# Side-chain variants of a minibinder against a Duganella Rossmann-like protein

The target is an NAD(P)-binding Rossmann-like domain-containing protein from Duganella, possibly a single domain of it.

Target sequence: MNAISFHVAVVGASSAGLACAQLLRDCGGSVSMFDPAQGATILDIWHDEGWRLASREQGTSTGRHDALVLALPAMKAVELLEPLLPMTAMRAFTMAPSRDNCLWLPAVHVGLCGDWLCSGKVRDGALSGRALAARLLHDRATLTTSSSYN

Starting binder, 66 residues: QKRSREEREVFLKAGKELIAKVRKEGSNVSEADRRKLHNFHFIFKARFAEFEEFKKVIAQIKELLA

This is the structural model for those sequences.
């Protein structure tokens, strides 16, 4: 019954982002939320011994995160992903829904959620956010061993 | 398989172009390009390290980050 401590950056305080963050926190995760309304408009993301973020208002974040969640409108996700994950950015550009209602990239610990990813009759951002959190939590044991990539 | 090969070709091209750009800029490398180097190093090691065509590119990026 051991919870492994892990840190997640959630970009976007949409219904998807809030739902994802809530479930992650309920399961013992440390979540940092980044949204323009709280003065954290993310302009760039990169991985250097963890995910780092740069905001327009505050510059480079102080923390390094085990996983990154983009809970953004599709076109905002494209802007951030194109320089580093161009095929994933292309998928977001098409706004194609996912059978899993989210996109989770376990090799790099990046996830996308939003109502635009829902494949069902009702496009529900909160549903997408919870789906992503579940996928991320399934892999939680590997998040804190990300140093194996170094 | 077809999609995976296409993705590798896109990344390999992008990686080689970034290496060339950074080498040309020398001490004038932008913060944005250094972040890209960090990203490509991480992604290429995480996803493409088993492919021979990426081994040289990974080593070159690591050298540029040193």
């Amino acid at each position: 019954m051991n919870a492994i401590s892990f840190h997640v950056a959630v970009v976007g305080a949409s219904s998807a982002g809030l739902a994802c963050a809530q479930l992650l926190r309920d399961c013992g995760g440390s979540v940092s939320m980044f949204d323009p309304a709280q003065g954290a408009t993310i302009l760039d993301i990169w991985h250097d011994e963890g995910w780092r973020l740069a905001s327009r208002e505050q510059g480079t974040s102080t923390g390094r995160h085990d996983a990154l969640v983009l809970a953004l409108p599709a076109m905002k996700a494209v802007e951030l992903l194109e320089p580093l994950l161009p095929m994933t950015a292309m998928r977001a550009f098409t706004m194609a829904p996912s059978r899993d209602n989210c996109l989770w990239l376990p090799a790099v610990h990046v996830g996308l959620c939003g109502d635009w990813l829902c494949s069902g009759k009702v496009r529900d951002g909160a549903l997408s956010g919870r789906a992503l959190a579940a996928r991320l939590l399934h892999d939680r044991a590997t998040l804190t061993t990300s140093s194996s990539y170094n | 398989q077809k999609r995976s090969r296409e993705e590798r070709e896109v990344f390999l091209k992008a990686g080689k172009e970034l290496i060339a750009k950074v080498r040309k800029e020398g001490s004038n490398v932008s913060e944005a390009d250094r972040r890209k180097l960090h990203n490509f190093h991480f992604i290429f090691k995480a996803r493409f390290a088993e492919f021979e065509e990426f081994k040289k590119v990974i080593a070159q990026i690591k050298e540029l980050l040193a």

The site spans a target strand and loop running from Asp44 to Asp48, nearby Trp51, a largely hydrophobic stretch from Pro83 to Met87, and the loop residues Ala107 and Val108. The binder covers it mainly with helix 2, assisted by helix 1. All structures and binding effects described here are predicted, not measured. Each mutant is made from and compared with the current lead, initially the starting binder, and every mutation is in the binder.

1. With methionine in place of Glu7 and phenylalanine in place of Arg35, computed binding goes down. In the lead, Glu7 on helix 1 rests against target Met87, while Arg35 on helix 2 lies against target Trp46 and forms a salt bridge with Asp44. Phenylalanine cannot supply that charge, but the mutant has no reliable placement, so the cause is uncertain.

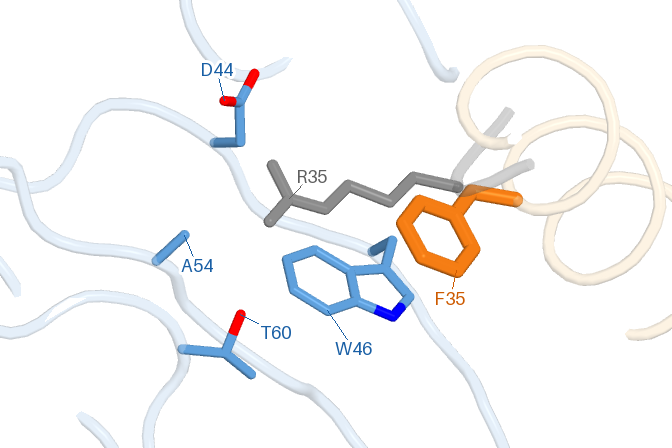
Phenylalanine (orange) in place of Arg35 (gray), with target Asp44, Trp46 and Thr60 (blue). These views use one predicted model apiece and draw its polar contacts as dashes; some don't hold up in repeat predictions, and the text doesn't count them.

2. Tryptophan in place of Val10, with tyrosine in place of Ala46, is predicted to be deleterious. Val10 meets target Pro86, and Ala46 grazes target Ala107 and Val108. The larger rings may crowd the interface, although the modelled complex is too uncertain to show this.

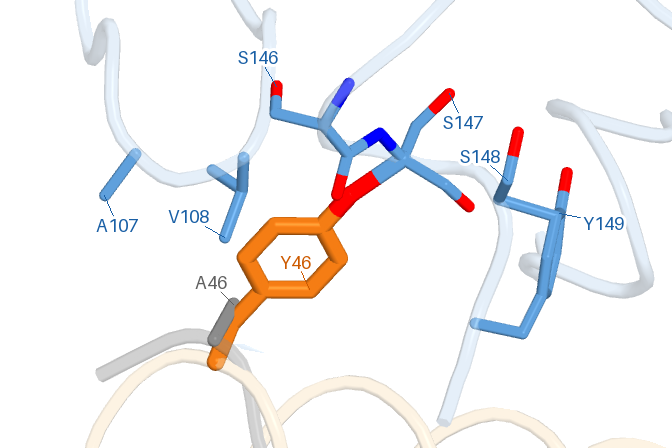
Tyrosine in place of Ala46, with target Ala107, Val108 and Tyr149.

3. The mutant with lysine in place of Phe40 is predicted to bind better and becomes the current lead. The ring on helix 2 lies against target Leu84, whereas lysine only brushes Pro83. Binder Val10 also loses target Pro86, and binder Arg47 loses Ala107 and Val108. These losses do not explain the gain; perhaps position 40 suits a flexible, polar side chain.

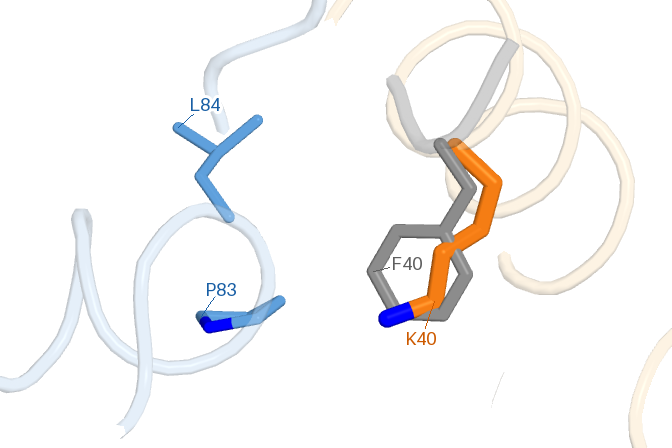
Lysine in place of Phe40, with target Pro83 and Leu84.

4. With alanine in place of Phe42, computed binding goes down sharply. This helix 2 ring nestles among target His47, Trp51 and Val108, and without it the binder cannot be placed with confidence. A methyl group presumably leaves too much of that space empty.

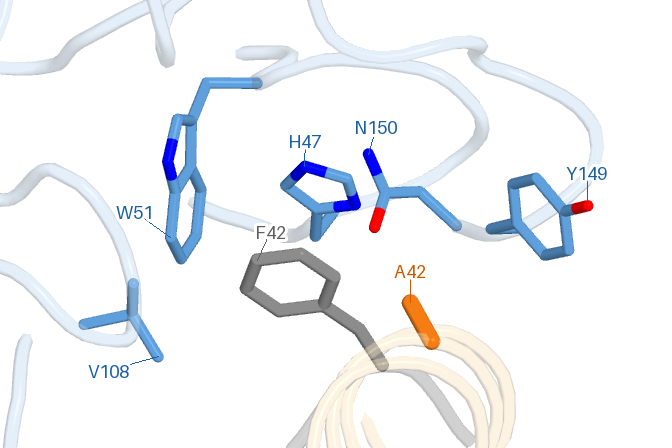
Alanine in place of Phe42, with target His47, Trp51 and Val108.

5. The mutant with glutamate in place of Arg3 and tyrosine in place of Arg47 is predicted to bind far better, and both mutations are kept. Glutamate removes a positive charge from the binder's opening loop, close to target Arg91. On helix 2, Arg47 only skims target Leu85 and Thr88, whereas tyrosine lies against Pro86, Ala89, Ala107 and Val108. Binder Glu7 also gains a hydrogen bond to the target's Met87 backbone. Reduced repulsion and fuller hydrophobic packing may both contribute.

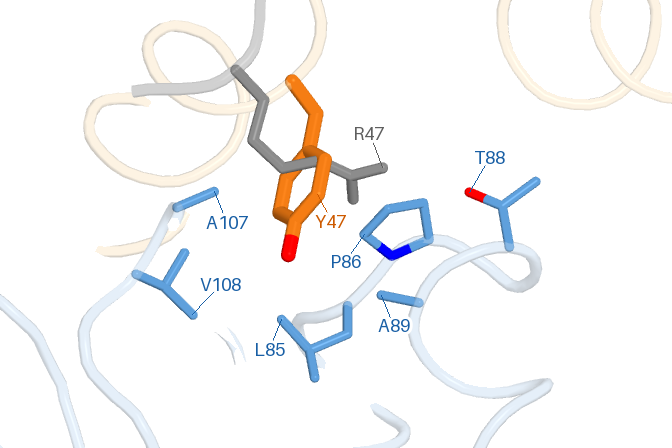
Tyrosine in place of Arg47, with target Pro86, Ala89, Ala107 and Val108.

6. Histidine in place of Ile43, with tryptophan in place of Tyr47, is predicted to be strongly deleterious. Histidine keeps the contact with target Leu84 and adds Leu85, while tryptophan retains most of tyrosine's partners and hydrogen-bonds to the Leu84 backbone. However, binder Phe11 loses target Leu85, and Arg35 loses a hydrogen bond to target Thr60. The new rings may fit at their neighbors' expense.

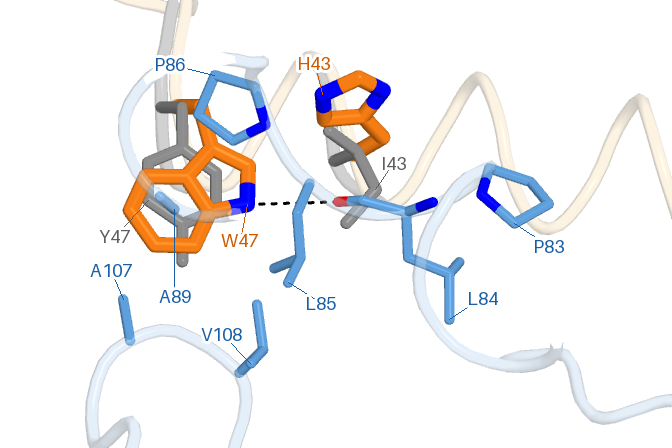
Tryptophan in place of Tyr47 and histidine in place of Ile43, with target Leu84, Leu85 and Val108.

7. With valine in place of both Arg35 and Phe42, computed binding goes down steeply. No dependable complex emerges. The mutations remove both the charge paired with target Asp44 and the ring beside target Trp51. Given mutant 4, losing the ring could account for much of the drop.

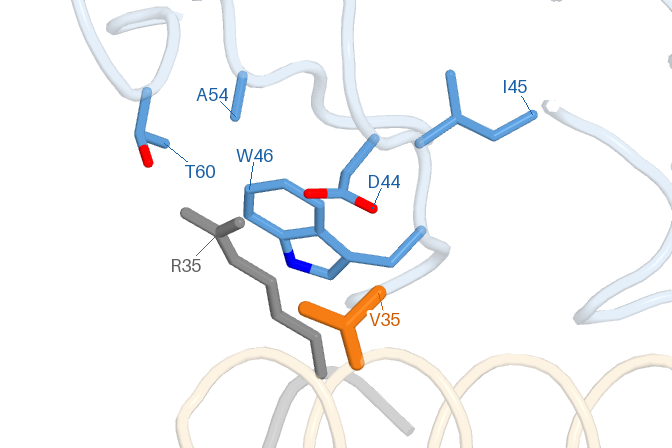
Valine in place of Arg35, with target Asp44, Trp46 and Thr60.

8. The mutant with aspartate in place of Glu7 and leucine in place of Arg35 scores below the current lead. Aspartate keeps glutamate's contacts and adds hydrogen bonds to target Thr88. Leucine still meets target Trp46 but gives up the polar links to Asp44 and Thr60. Elsewhere, binder His38 gains a hydrogen bond to target Asp48, while Asn39 loses one to the target's Ile45 backbone. The losses plausibly outweigh the gains.

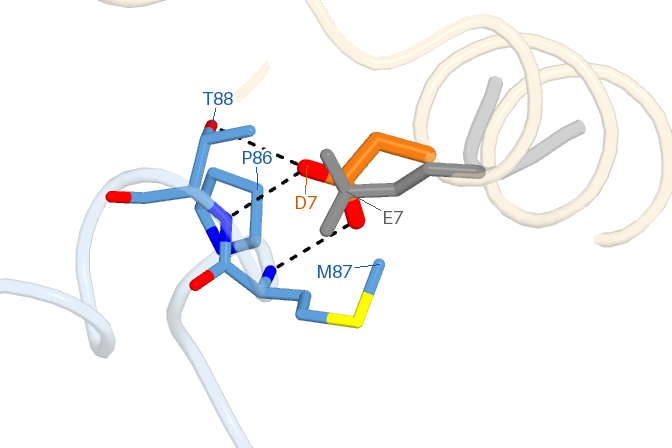
Aspartate in place of Glu7, with target Pro86, Met87 and Thr88.

9. Valine in place of Ile43, with glutamate in place of Gln60, is predicted to be roughly neutral, and the lead stays. Valine, also branched and nonpolar, preserves the contact with target Leu84. Binder position 60, on helix 3, makes no lasting target contact with either side chain.

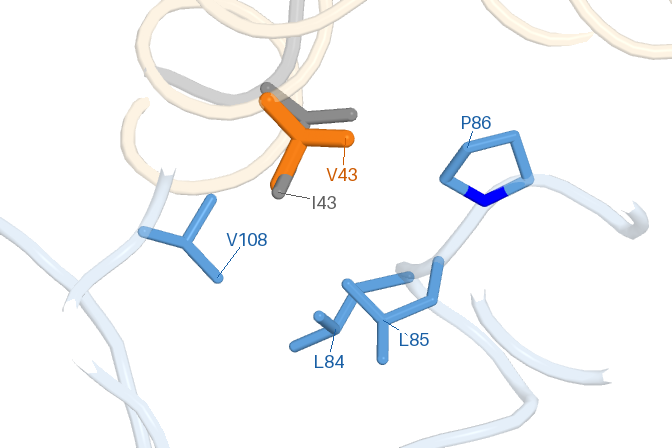
Valine in place of Ile43, with target Leu84 and Leu85.

10. With tyrosine in place of His38 and leucine in place of Phe42, the design is predicted to bind worse. Tyrosine keeps target Trp46 and Asp48 as partners and adds His47. Leucine reaches the same residues as phenylalanine, but binder Tyr47 loses target Val108. Leucine may fill the space less well than a flat ring, though the two mutations cannot be separated.

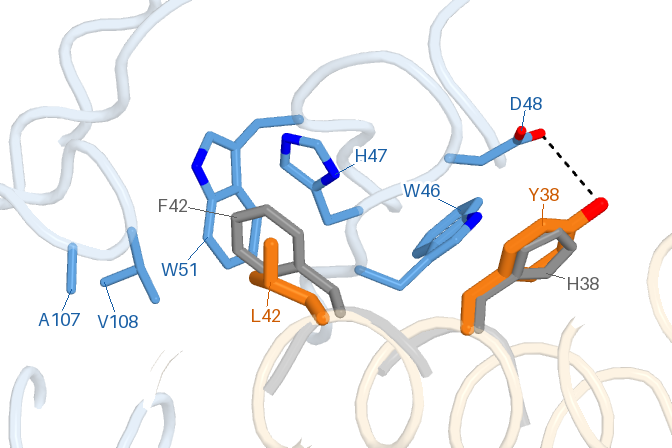
Leucine in place of Phe42 and tyrosine in place of His38, with target Trp46, His47, Asp48 and Trp51.

11. The mutant with serine in place of His38 and asparagine in place of Ile43 scores far below the current lead. Both trade packing for hydrogen bonds to the target backbone, at His47 and Leu84 respectively. Binder Glu7 shifts toward target Arg91, and Asn39 loses its bond to target Ile45. Small polar groups probably compensate poorly for the lost surface coverage.

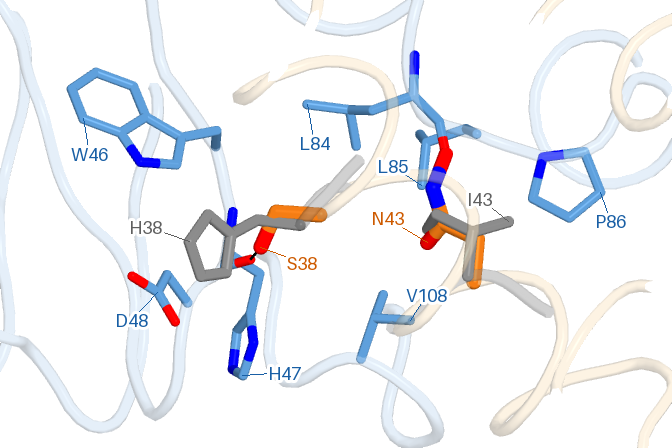
Asparagine in place of Ile43 and serine in place of His38, with target Trp46, His47 and Leu84.

12. Histidine in place of Phe42, with alanine in place of Ile43, sends computed binding down sharply. Histidine keeps the ring's partners and hydrogen-bonds to target His47, and alanine still reaches target Leu84. The contacts alone explain little, but a more polar ring and a shorter side chain would bury less hydrophobic surface.

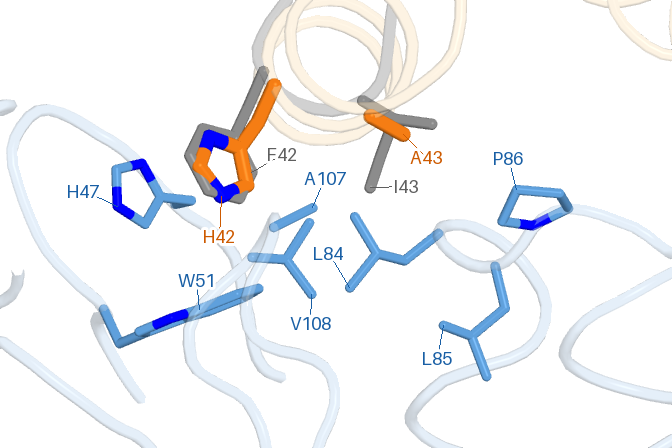
Histidine in place of Phe42 and alanine in place of Ile43, with target His47, Trp51 and Leu84.

13. Methionine in place of Phe11, with tyrosine in place of Phe42, is predicted to be beneficial, and this mutant becomes the current lead. On helix 1, Phe11 rests on target Leu85 and Pro86, whereas methionine only grazes Leu84 and Pro86. Tyrosine preserves the aromatic packing and adds a hydrogen bond to the target's Val108 backbone. Binder Glu7 and Lys45 gain hydrogen bonds to target Thr88 and Asn150, respectively. Neither mutation can be credited alone.

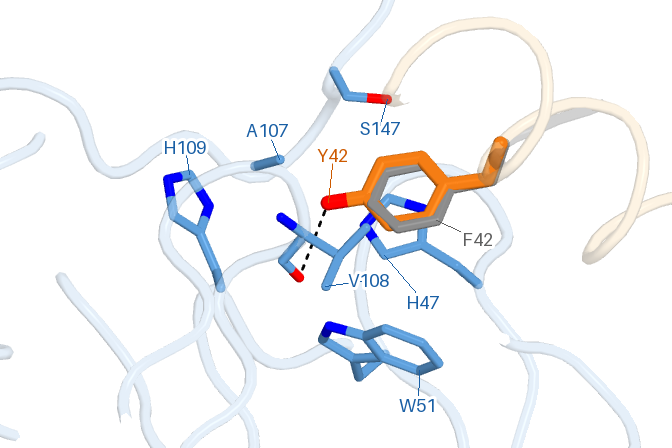
Tyrosine in place of Phe42, with target His47, Trp51 and Val108.

14. With phenylalanine in place of both Glu3 and Tyr42, computed binding goes up, and both mutations are carried forward. Position 3 exchanges a salt bridge with target Arg91 for packing against target Leu85, which binder Ile43 and Tyr47 now also reach. Position 42 keeps its packing but, like binder Glu7, loses hydrogen bonding to the target backbone. The hydrophobic cluster may outweigh these losses, and the hydroxyl at 42 appears dispensable.

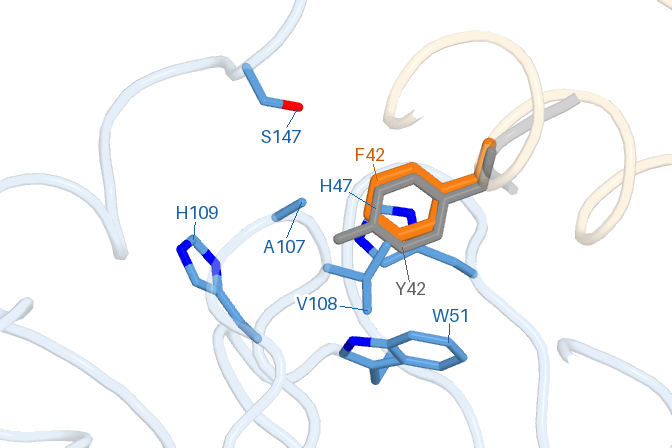
Phenylalanine in place of Tyr42, with target His47, Trp51 and Val108.

15. The mutant with asparagine in place of Lys2 and tyrosine in place of Lys40 scores below the current lead. Position 2 hardly reaches target Arg91 either way, and tyrosine adds only glancing contacts with target Leu84 and Pro86. Binder Ile43 gains target Val108, but Tyr47 loses target Leu85. Together with mutant 3, this suggests that a ring suits position 40 poorly.

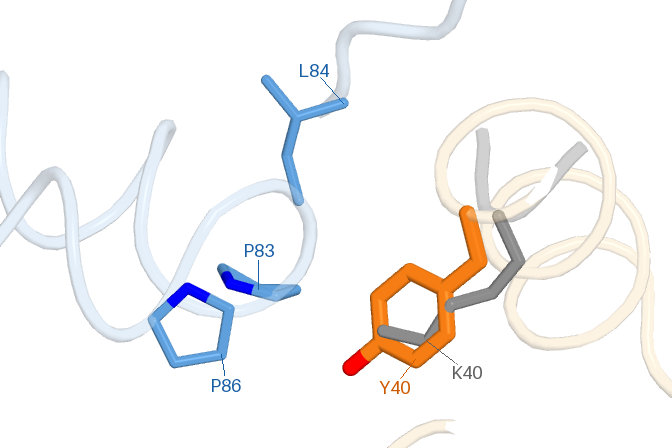
Tyrosine in place of Lys40, with target Pro83, Leu84 and Pro86.

16. With tryptophan in place of Gln1 and isoleucine in place of Glu7, the design is predicted to bind worse. Tryptophan settles against target Ala92, Leu103 and Leu105, where the terminal glutamine makes only faint contacts. Isoleucine, however, loses glutamate's contact with target Met87 and its salt bridge to Arg91. Extra packing at the chain's end may not repay that loss.

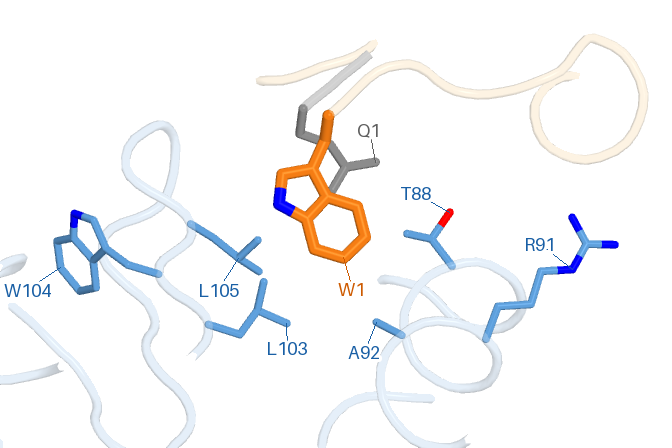
Tryptophan in place of Gln1, with target Ala92, Leu103 and Leu105.

17. Tryptophan in place of Glu7, with methionine in place of Tyr47, is predicted to be strongly deleterious. Tryptophan forfeits target Met87 and Arg91 and merely brushes Thr88. Methionine keeps target Val108 but not Leu85 or Ala107. Binder Phe3 also leaves Leu85, and His38 leaves target Trp46, suggesting a wider loosening of the interface.

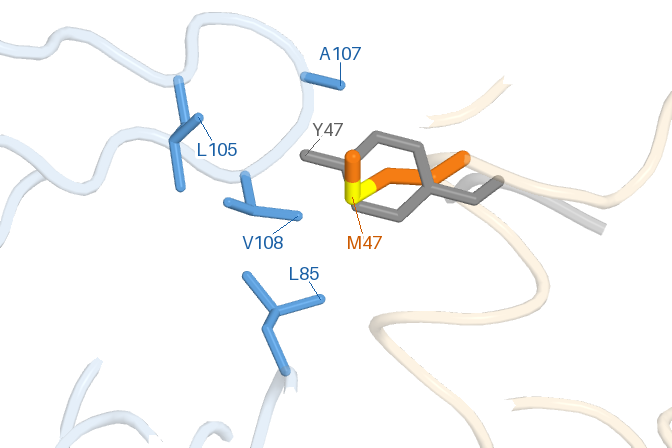
Methionine in place of Tyr47, with target Leu85, Ala107 and Val108.

18. With tyrosine in place of Asn39, computed binding goes down steeply. This helix 2 asparagine hydrogen-bonds to the target backbone at Ile45 and His47 while tucked against Trp46 and Leu84. A bulky ring probably cannot match the amide's fit or its paired donor and acceptor, and the mutant has no trustworthy placement.

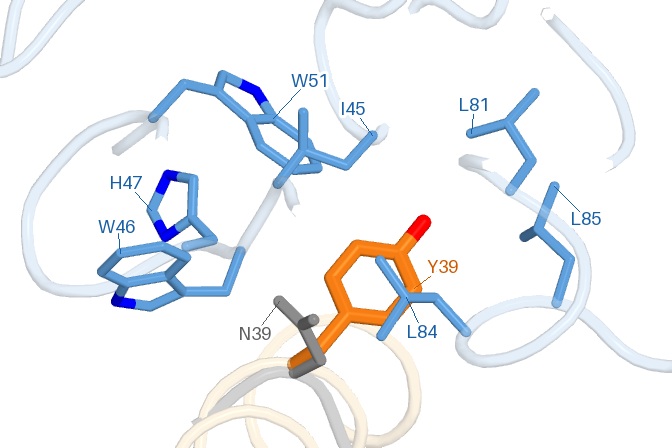
Tyrosine in place of Asn39, with target Ile45, Trp46, His47 and Leu84.

The best design overall is mutant 14, which is predicted to bind far better than the start and has a confidently modelled interface. It differs from the start by carrying Phe3, Met11, Lys40 and Tyr47.

Final binder: QKFSREEREVMLKAGKELIAKVRKEGSNVSEADRRKLHNKHFIFKAYFAEFEEFKKVIAQIKELLA

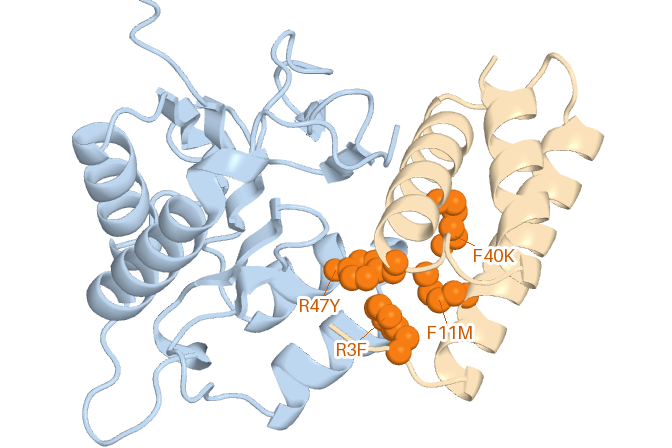
The final complex, with the target pale blue, the binder pale orange and side chains that differ from the start as orange spheres.

The predictions favor an interface carried by binder helix 2. Single mutations give the clearest support to Asn39, whose amide meets the target backbone, and Phe42, whose ring sits among target His47, Trp51 and Val108; tyrosine also appears acceptable at 42. Paired mutations point to Tyr47 over target Leu85, Ala107 and Val108, isoleucine or valine at 43, and His38 beside target Trp46. Around this core, they favor Arg35 opposite target Asp44, Glu7 near target Met87 and Arg91, and phenylalanine at 3.

The predictions disfavor a small side chain at binder position 42, a bulky ring at 39 and an aromatic residue at 40, where lysine does better. Less directly, they argue against polar residues at 43 and a positive charge at 3. Added hydrogen bonds are no guarantee of better computed binding, particularly when they come at the cost of hydrophobic packing.